# Reading the interface between a minibinder and a bacterial thioesterase domain-containing protein

The starting design is an 86-residue helical minibinder that lays its first two helices against a helical stretch of a bacterial thioesterase domain-containing protein. All structures here are computed, and every verdict on binding describes the quality of a predicted interface, with no experiment behind it.

Target sequence: MTPSPTAPADLLQAHVLAMPIAQTLGLRFTRVAPGRVDLEMPMQESLCFRTGQMQATAVFALADFAAVAAAGSTLPAGWVNSTVDAHVKLLAPARGSCLRARGRVVNAGRTLTVCAADVYAVAESGDETLCATLLATAHNVDGSAARPPRS

Starting binder sequence: NERAEQEVRQSRAVLEFLEKYDSEFALRFGMSFLRYAIRQLRELREEGKDSDESYKEAMELARKIAEAISEQTGSDEALELAAQLN

On the binder's first helix, R9 forms a salt bridge with target D10, A13 sits against target T6, D10 and L11, and E16 hydrogen-bonds to target T6. Binder F17 rests on target L11 and G78, while Y21 and S23, in the following loop, meet target S144 and G143.

The second helix presents a row of aromatic rings. Binder F25 lies on target H15, V80 and G143, F29 on target L11, A14 and H15, F33 on target A14, and Y36 on target L17 and Q23. Flanking this row, binder E24 touches target P148 and R39 hydrogen-bonds to target Q23.

Each round makes one or more substitutions in the binder and compares the result with the template, the best design so far. A variant is carried forward only if it outranks the template.

## The rings facing target L11 and A14

Round 1 makes F17→I, and the variant ranks worse. Isoleucine keeps the contact with target L11 but loses G78. The binder shifts, bringing its R9 against target D10 while its Y21 leaves target S144 and its F25 leaves target H15. A flat ring may fill this space better than a short, branched side chain.

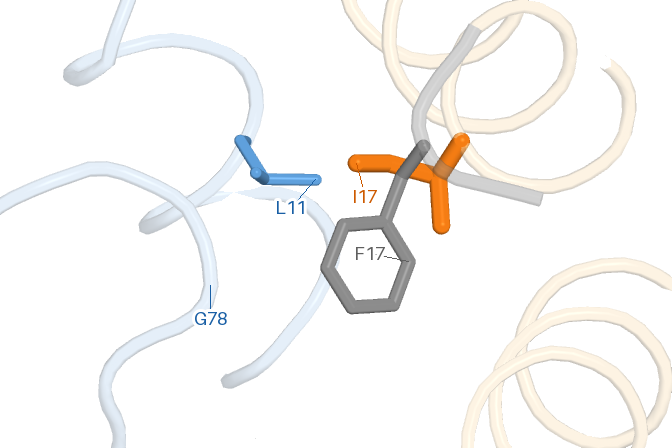
F17→I beside target L11 and G78, with the old side chain gray, the new one orange and target residues blue, as in all the close-ups. These views use one predicted model apiece and draw its polar contacts as dashes; some don't hold up in repeat predictions, and the text doesn't count them.

Round 2 tries F33→L, giving a far poorer predicted binder. The phenylalanine lay on target A14, and with leucine there is no reliable pose. Alanine is so small that its partner must supply most of the bulk, so leucine probably lacks the necessary reach or breadth.

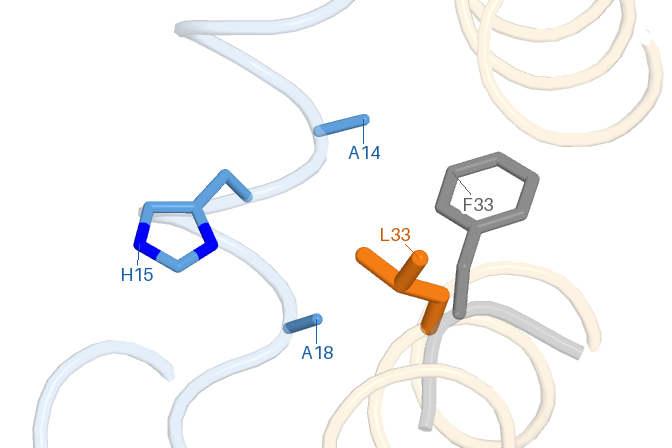
F33→L with target A14, H15 and A18.

In round 3, Q10→S, V14→F, E16→I and E24→D together are far inferior by the score. Binder F14 gains target A18, and I16 lies on target T6 and L11, but the hydrogen bonds to T6 disappear. Binder D24 loses target P148, and S10 only grazes the surface. The pose moves, separating binder F29 from target L11. The added hydrophobic contacts may come at the expense of the existing fit.

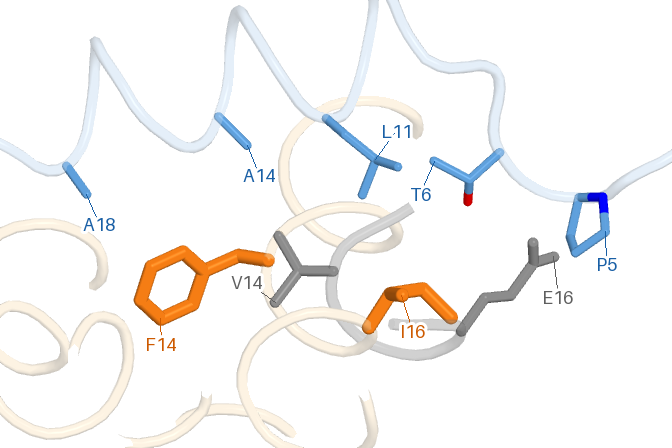
E16→I and V14→F with target P5, T6, L11, A14 and A18.

## The aromatic row of the second helix and its neighbours

Round 4 combines A13→L, F25→W and Y36→F, and the predicted effect is strongly negative. No dependable pose emerges. Leucine adds bulk where alanine sat close to target D10 and L11, tryptophan enlarges the ring on target H15 and V80, and phenylalanine removes a hydroxyl near target Q23. Crowding is plausible, though the cause cannot be assigned to one substitution.

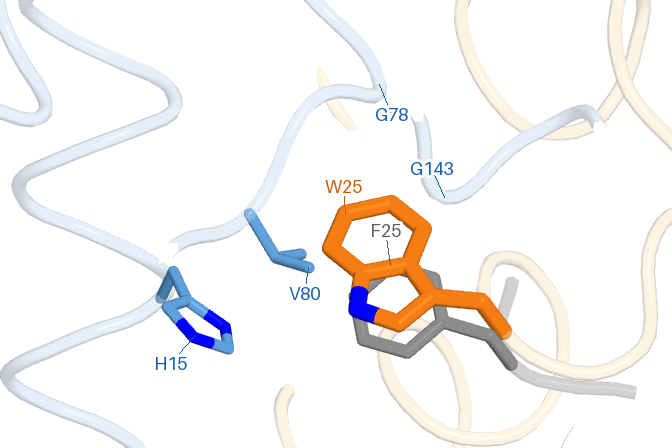
F25→W with target H15, G78, V80 and G143.

With R9→H, Q10→V, F25→Q and F29→S, round 5 ranks far worse. The binder cannot be placed with confidence. Histidine is a short, mostly neutral replacement for the arginine paired with target D10, and two rings that covered target H15 become polar. Either loss could be costly.

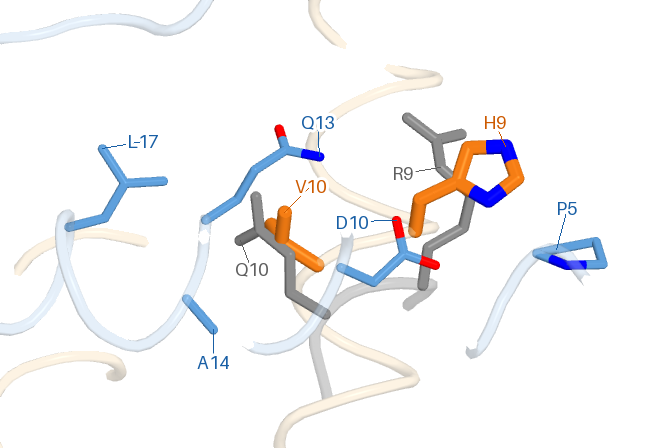
Q10→V and R9→H with target P5, D10, Q13, A14 and L17.

Round 6 introduces R12→Y, E24→D, F25→T and R39→H, and is predicted to bind much more weakly. Binder Y12 finds target P3, but D24, T25 and H39 hold no lasting contact with the target. Threonine is probably too small to span target H15 and V80 as the ring did, although it is only one of several losses.

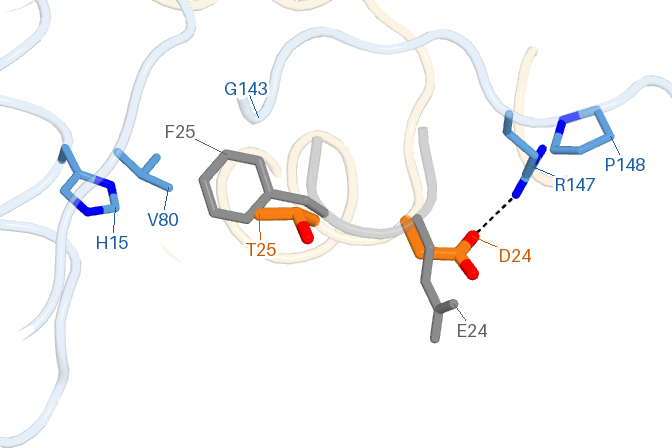
F25→T and E24→D with target H15, V80, G143, R147 and P148.

The substitutions of round 7 are R12→Y, E16→D, F29→P and Y36→R, and the result is far inferior by the score. There is no trustworthy pose to inspect. The rings that covered target L11, A14, H15 and L17 are gone, and proline, which cannot donate a backbone hydrogen bond, may also disrupt the second helix.

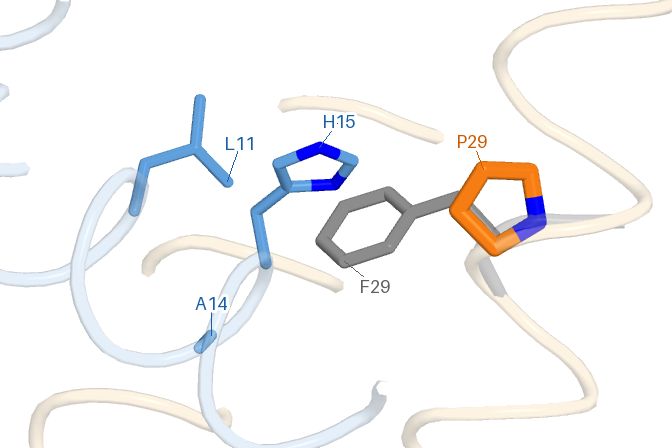
F29→P with target L11, A14 and H15, the variant superimposed on the earlier design's pose.

Round 8 brings E16→V, F25→I and F33→L, yielding a much poorer predicted binder. Again the placement is uncertain. Valine cannot make glutamate's side-chain hydrogen bonds to target T6, and two rings become aliphatic. Since F33→L was very damaging alone, this round says little about the other two substitutions.

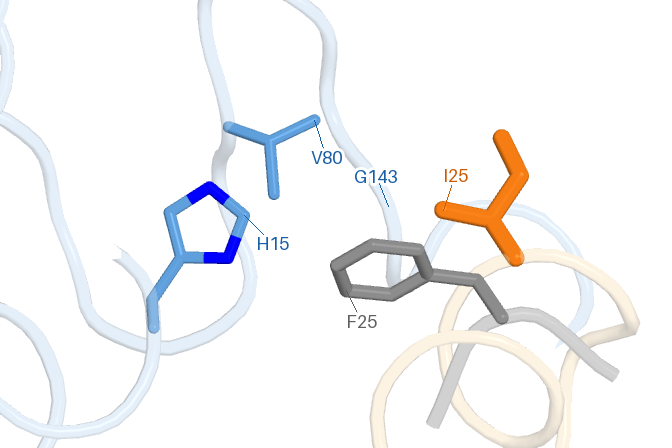
F25→I with target H15, V80 and G143.

## The edge at target Q23 and the patch around H15

Round 9 makes R39→K, and the predicted effect is positive. Arginine hydrogen-bonded to target Q23, whereas lysine keeps the charge but only brushes that residue. The contacts do not explain the gain, though they show that this hydrogen bond is dispensable. The K39 variant becomes the template.

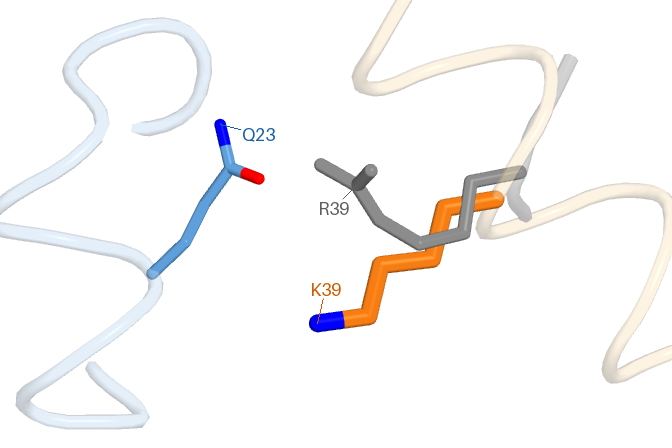
R39→K beside target Q23.

Round 10 applies Q10→N, F17→L, F29→R and K39→R, and ranks worse. Binder R29 lies along target L11 and H15 and hydrogen-bonds to H15 and the L11 backbone, but no longer covers A14. Binder N10 meets target A14, R39 regains target Q23, and L27 and Q72 pick up target R147. Meanwhile binder L17 loses target G78 and F25 loses target H15. The new polar contacts may not repay the lost aromatic packing.

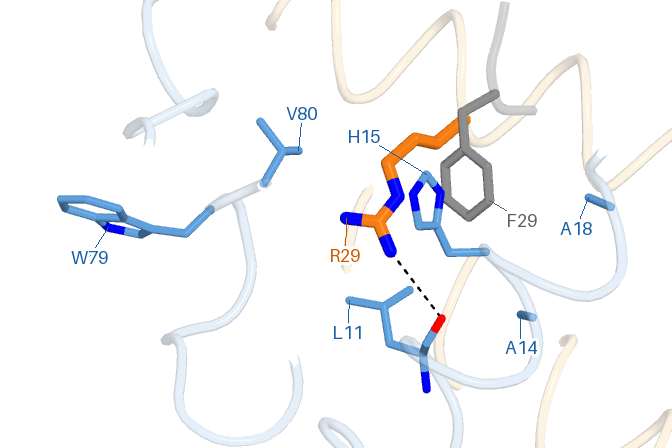
F29→R with target L11, A14, H15, A18, W79 and V80.

After F17→Y, S23→A and K39→E, the round 11 variant is predicted to bind far more weakly. Binder Y17 retains target L11 without G78, A23 only skims target P148, and E39 has no stable partner. Binder F25 again comes away from target H15. That loss or the charge reversal at binder position 39 could matter, but the substitutions cannot be separated here.

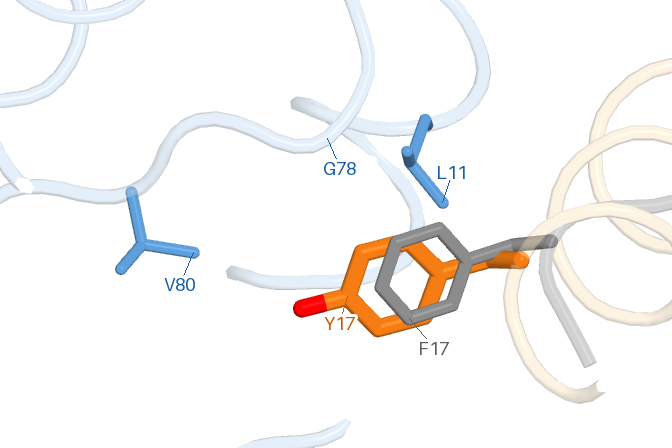
F17→Y with target L11, G78 and V80.

## Target D10 and the surrounding surface

Round 12 tests R9→Q, E19→D and K39→R, and is much inferior by the score. Neutral glutamine gives up the salt bridge and hardly reaches target D10. Binder D19 lacks the backbone hydrogen bond that E19 makes to target R147 in the template, while R39 restores the bond to target Q23. The missing charge pair is a likely contributor.

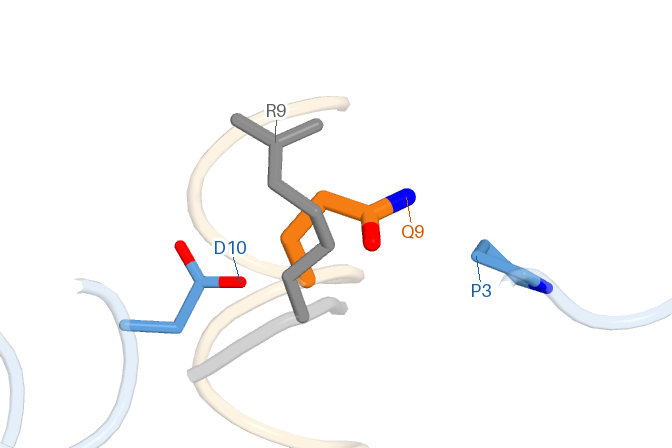
R9→Q with target P3 and D10.

Round 13, with L18→W, F25→Y and Q72→L, produces a poorer predicted binder. Neither binder W18 nor L72 engages the target, and Y25 loses target V80 and keeps only a faint touch on H15. The pose shifts, making new contacts with target Q13, A77 and R147 but pulling binder F29 off target L11 and Y21 off target S144. A hydroxyl may be hard to accommodate beside the nonpolar V80.

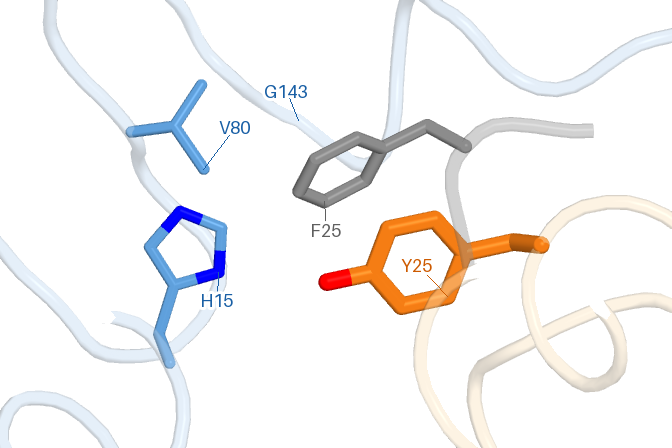
F25→Y with target H15, V80 and G143.

Round 14 changes only R9→M and ranks far worse. Arginine both lay against target D10 and paired with its charge, and with methionine no convincing pose remains. Methionine is also long and flexible, so this isolated substitution suggests that arginine's charged head matters more than its nonpolar stem.

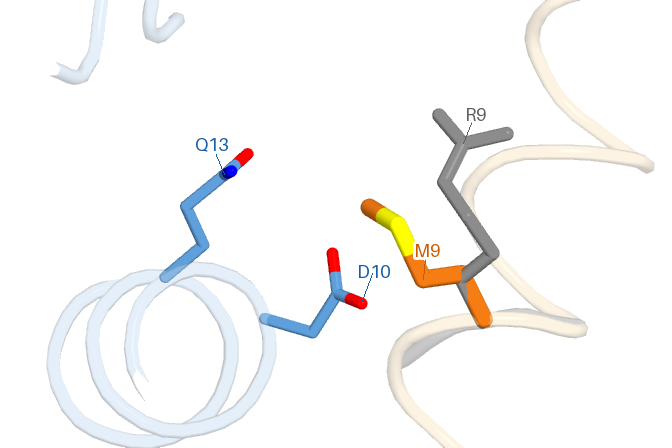
R9→M with target D10 and Q13, the variant overlaid on the earlier design's pose.

For R9→K, Q10→V, F33→V and Y36→E in round 15, the predicted effect is heavily negative. The complex has no well-supported arrangement. Lysine preserves the charge facing target D10, but the rings over target A14, L17 and A18 are removed. Those losses could suffice, so whether lysine can replace binder R9 stays open.

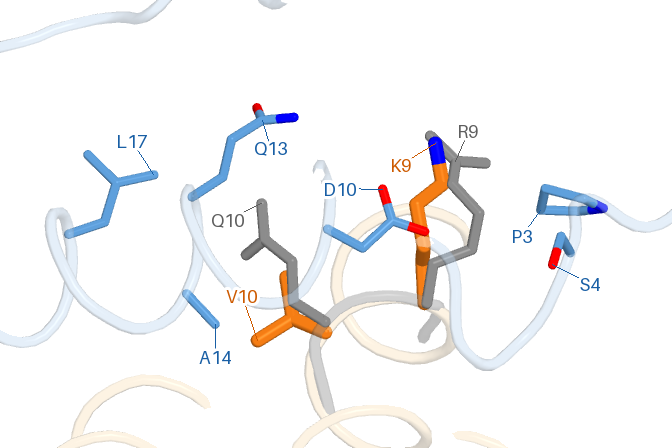
Q10→V and R9→K with target P3, S4, D10, Q13, A14 and L17.

Round 16 joins Q10→N, F17→I, L18→M and K20→R, and is predicted to bind much more weakly. No reliable placement is found. Binder Q10, L18 and K20 made only glancing contacts, while F17 sat on target L11 and G78. F17→I was already unfavorable alone, but the contacts do not account for the larger drop here.

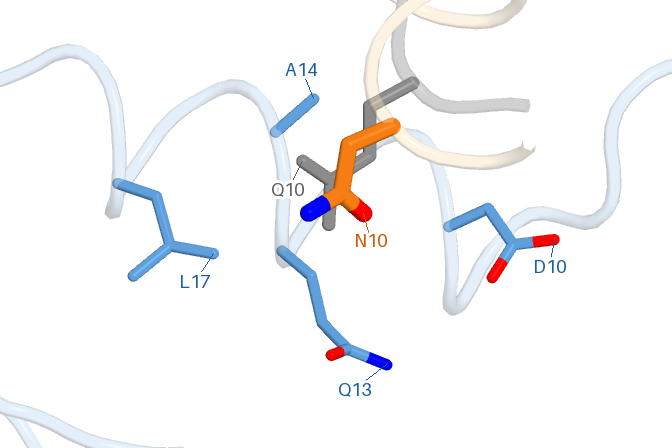
Q10→N with target D10, Q13, A14 and L17.

## The rim and centre of the patch at target A14

Round 17 makes N1→S, E24→D and S32→A, and the variant is superior by the score. Binder positions 1 and 24 have no persistent target contact before or after, and A32 grazes target A18 just as serine did. The contacts offer no explanation, although alanine's preference for helices might steady the aromatic row. All three substitutions enter the template.

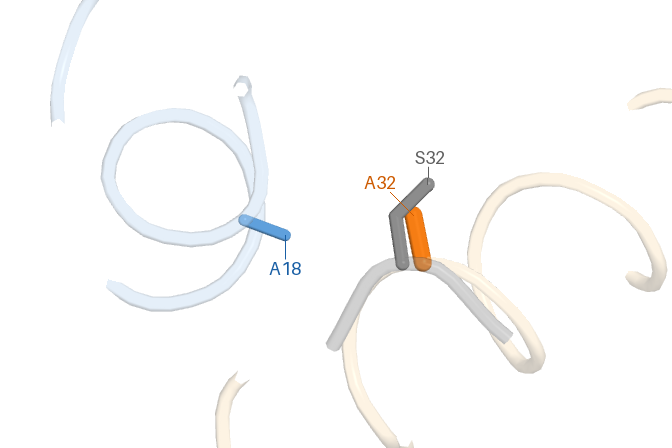
S32→A beside target A18.

Round 18 combines Q10→L, F17→Y, Y21→F and K64→Q, giving a better predicted binder. Where glutamine only skimmed the surface, binder L10 settles against target D10 and A14. Binder Y17 keeps target L11 but releases G78 and S144, F21 also lets go of target S144, and position 64 stays out of contact. Leucine's added packing is a plausible source of the gain, though it is not tested alone. All four are carried forward, including the F17→Y seen in round 11, which shows why a group's result cannot be pinned on each member.

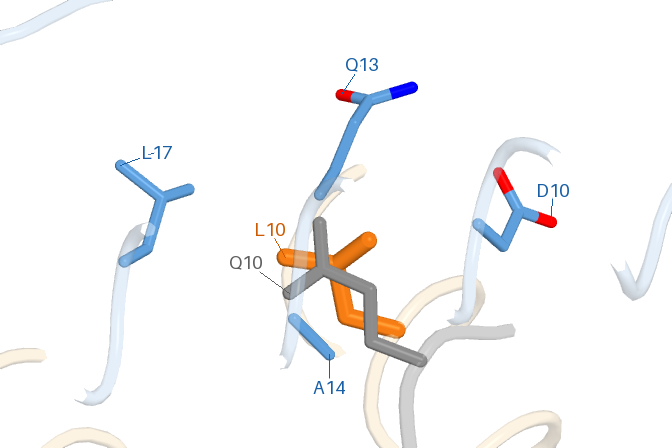
Q10→L with target D10, Q13, A14 and L17.

Round 19 tries A13→M, V14→K and F29→H, and ranks far worse. The binder has no secure pose. Methionine may crowd target D10 and L11, lysine brings a charge next to the nonpolar L11 and A14, and histidine puts a smaller, polar ring over that same patch. The template is unchanged.

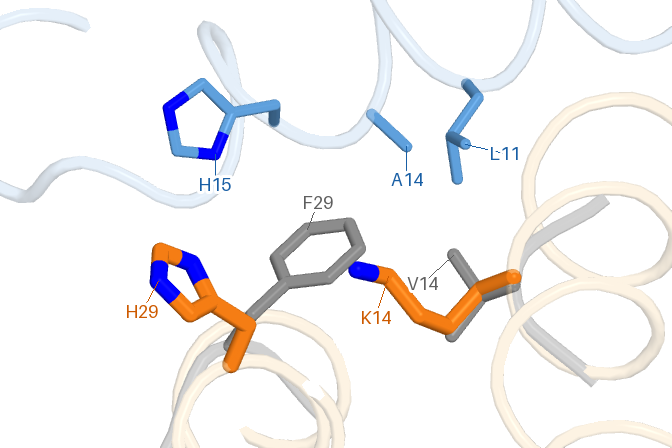
F29→H and V14→K with target L11, A14 and H15, the variant placed on the earlier design's pose.

## What this surface asks of a binder

The best design overall comes from round 18. It carries N1→S, Q10→L, F17→Y, Y21→F, E24→D, S32→A, R39→K and K64→Q, ranks far better than the starting design, and has a confidently predicted interface.

Final binder sequence: SERAEQEVRLSRAVLEYLEKFDSDFALRFGMAFLRYAIKQLRELREEGKDSDESYKEAMELARQIAEAISEQTGSDEALELAAQLN

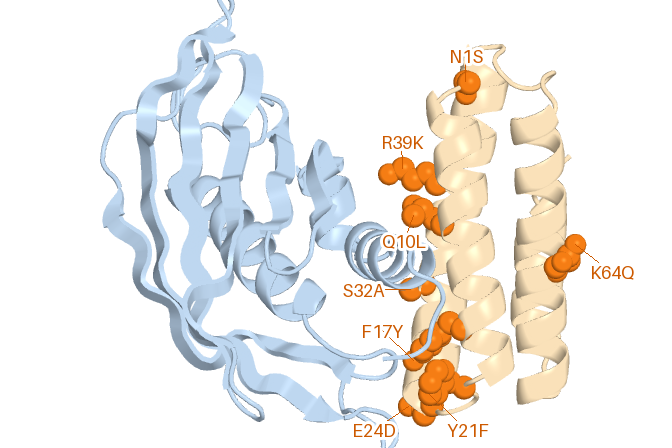
The whole final complex, with the target pale blue, the binder pale orange and the side chains that differ from the start as orange spheres.

The predictions favor a broad, mostly aromatic cover for the target's helical patch. On the binder's second helix, that means F25 on target H15 and V80, F29 on target L11, A14 and H15, F33 on target A14, and Y36 on target L17, A18 and Q23. The evidence is most direct for F33, since the other rings are replaced only in combinations.

On the first helix, the predictions favor R9 as the charged partner of target D10, leucine at position 10 against target D10 and A14, a small alanine at 13 against target D10 and L11, and phenylalanine or tyrosine at 17 over target L11. Peripheral contacts appear negotiable, as the best design does without the hydrogen bond from binder position 39 to target Q23 and the packing on target G78 and S144.

The changes to avoid, by these predictions, are neutralizing binder R9 and trading the rings at binder positions 17 and 33 for aliphatic side chains. With less certainty, they also argue against enlarging binder A13 and against putting smaller, bulkier or more polar residues into the aromatic row.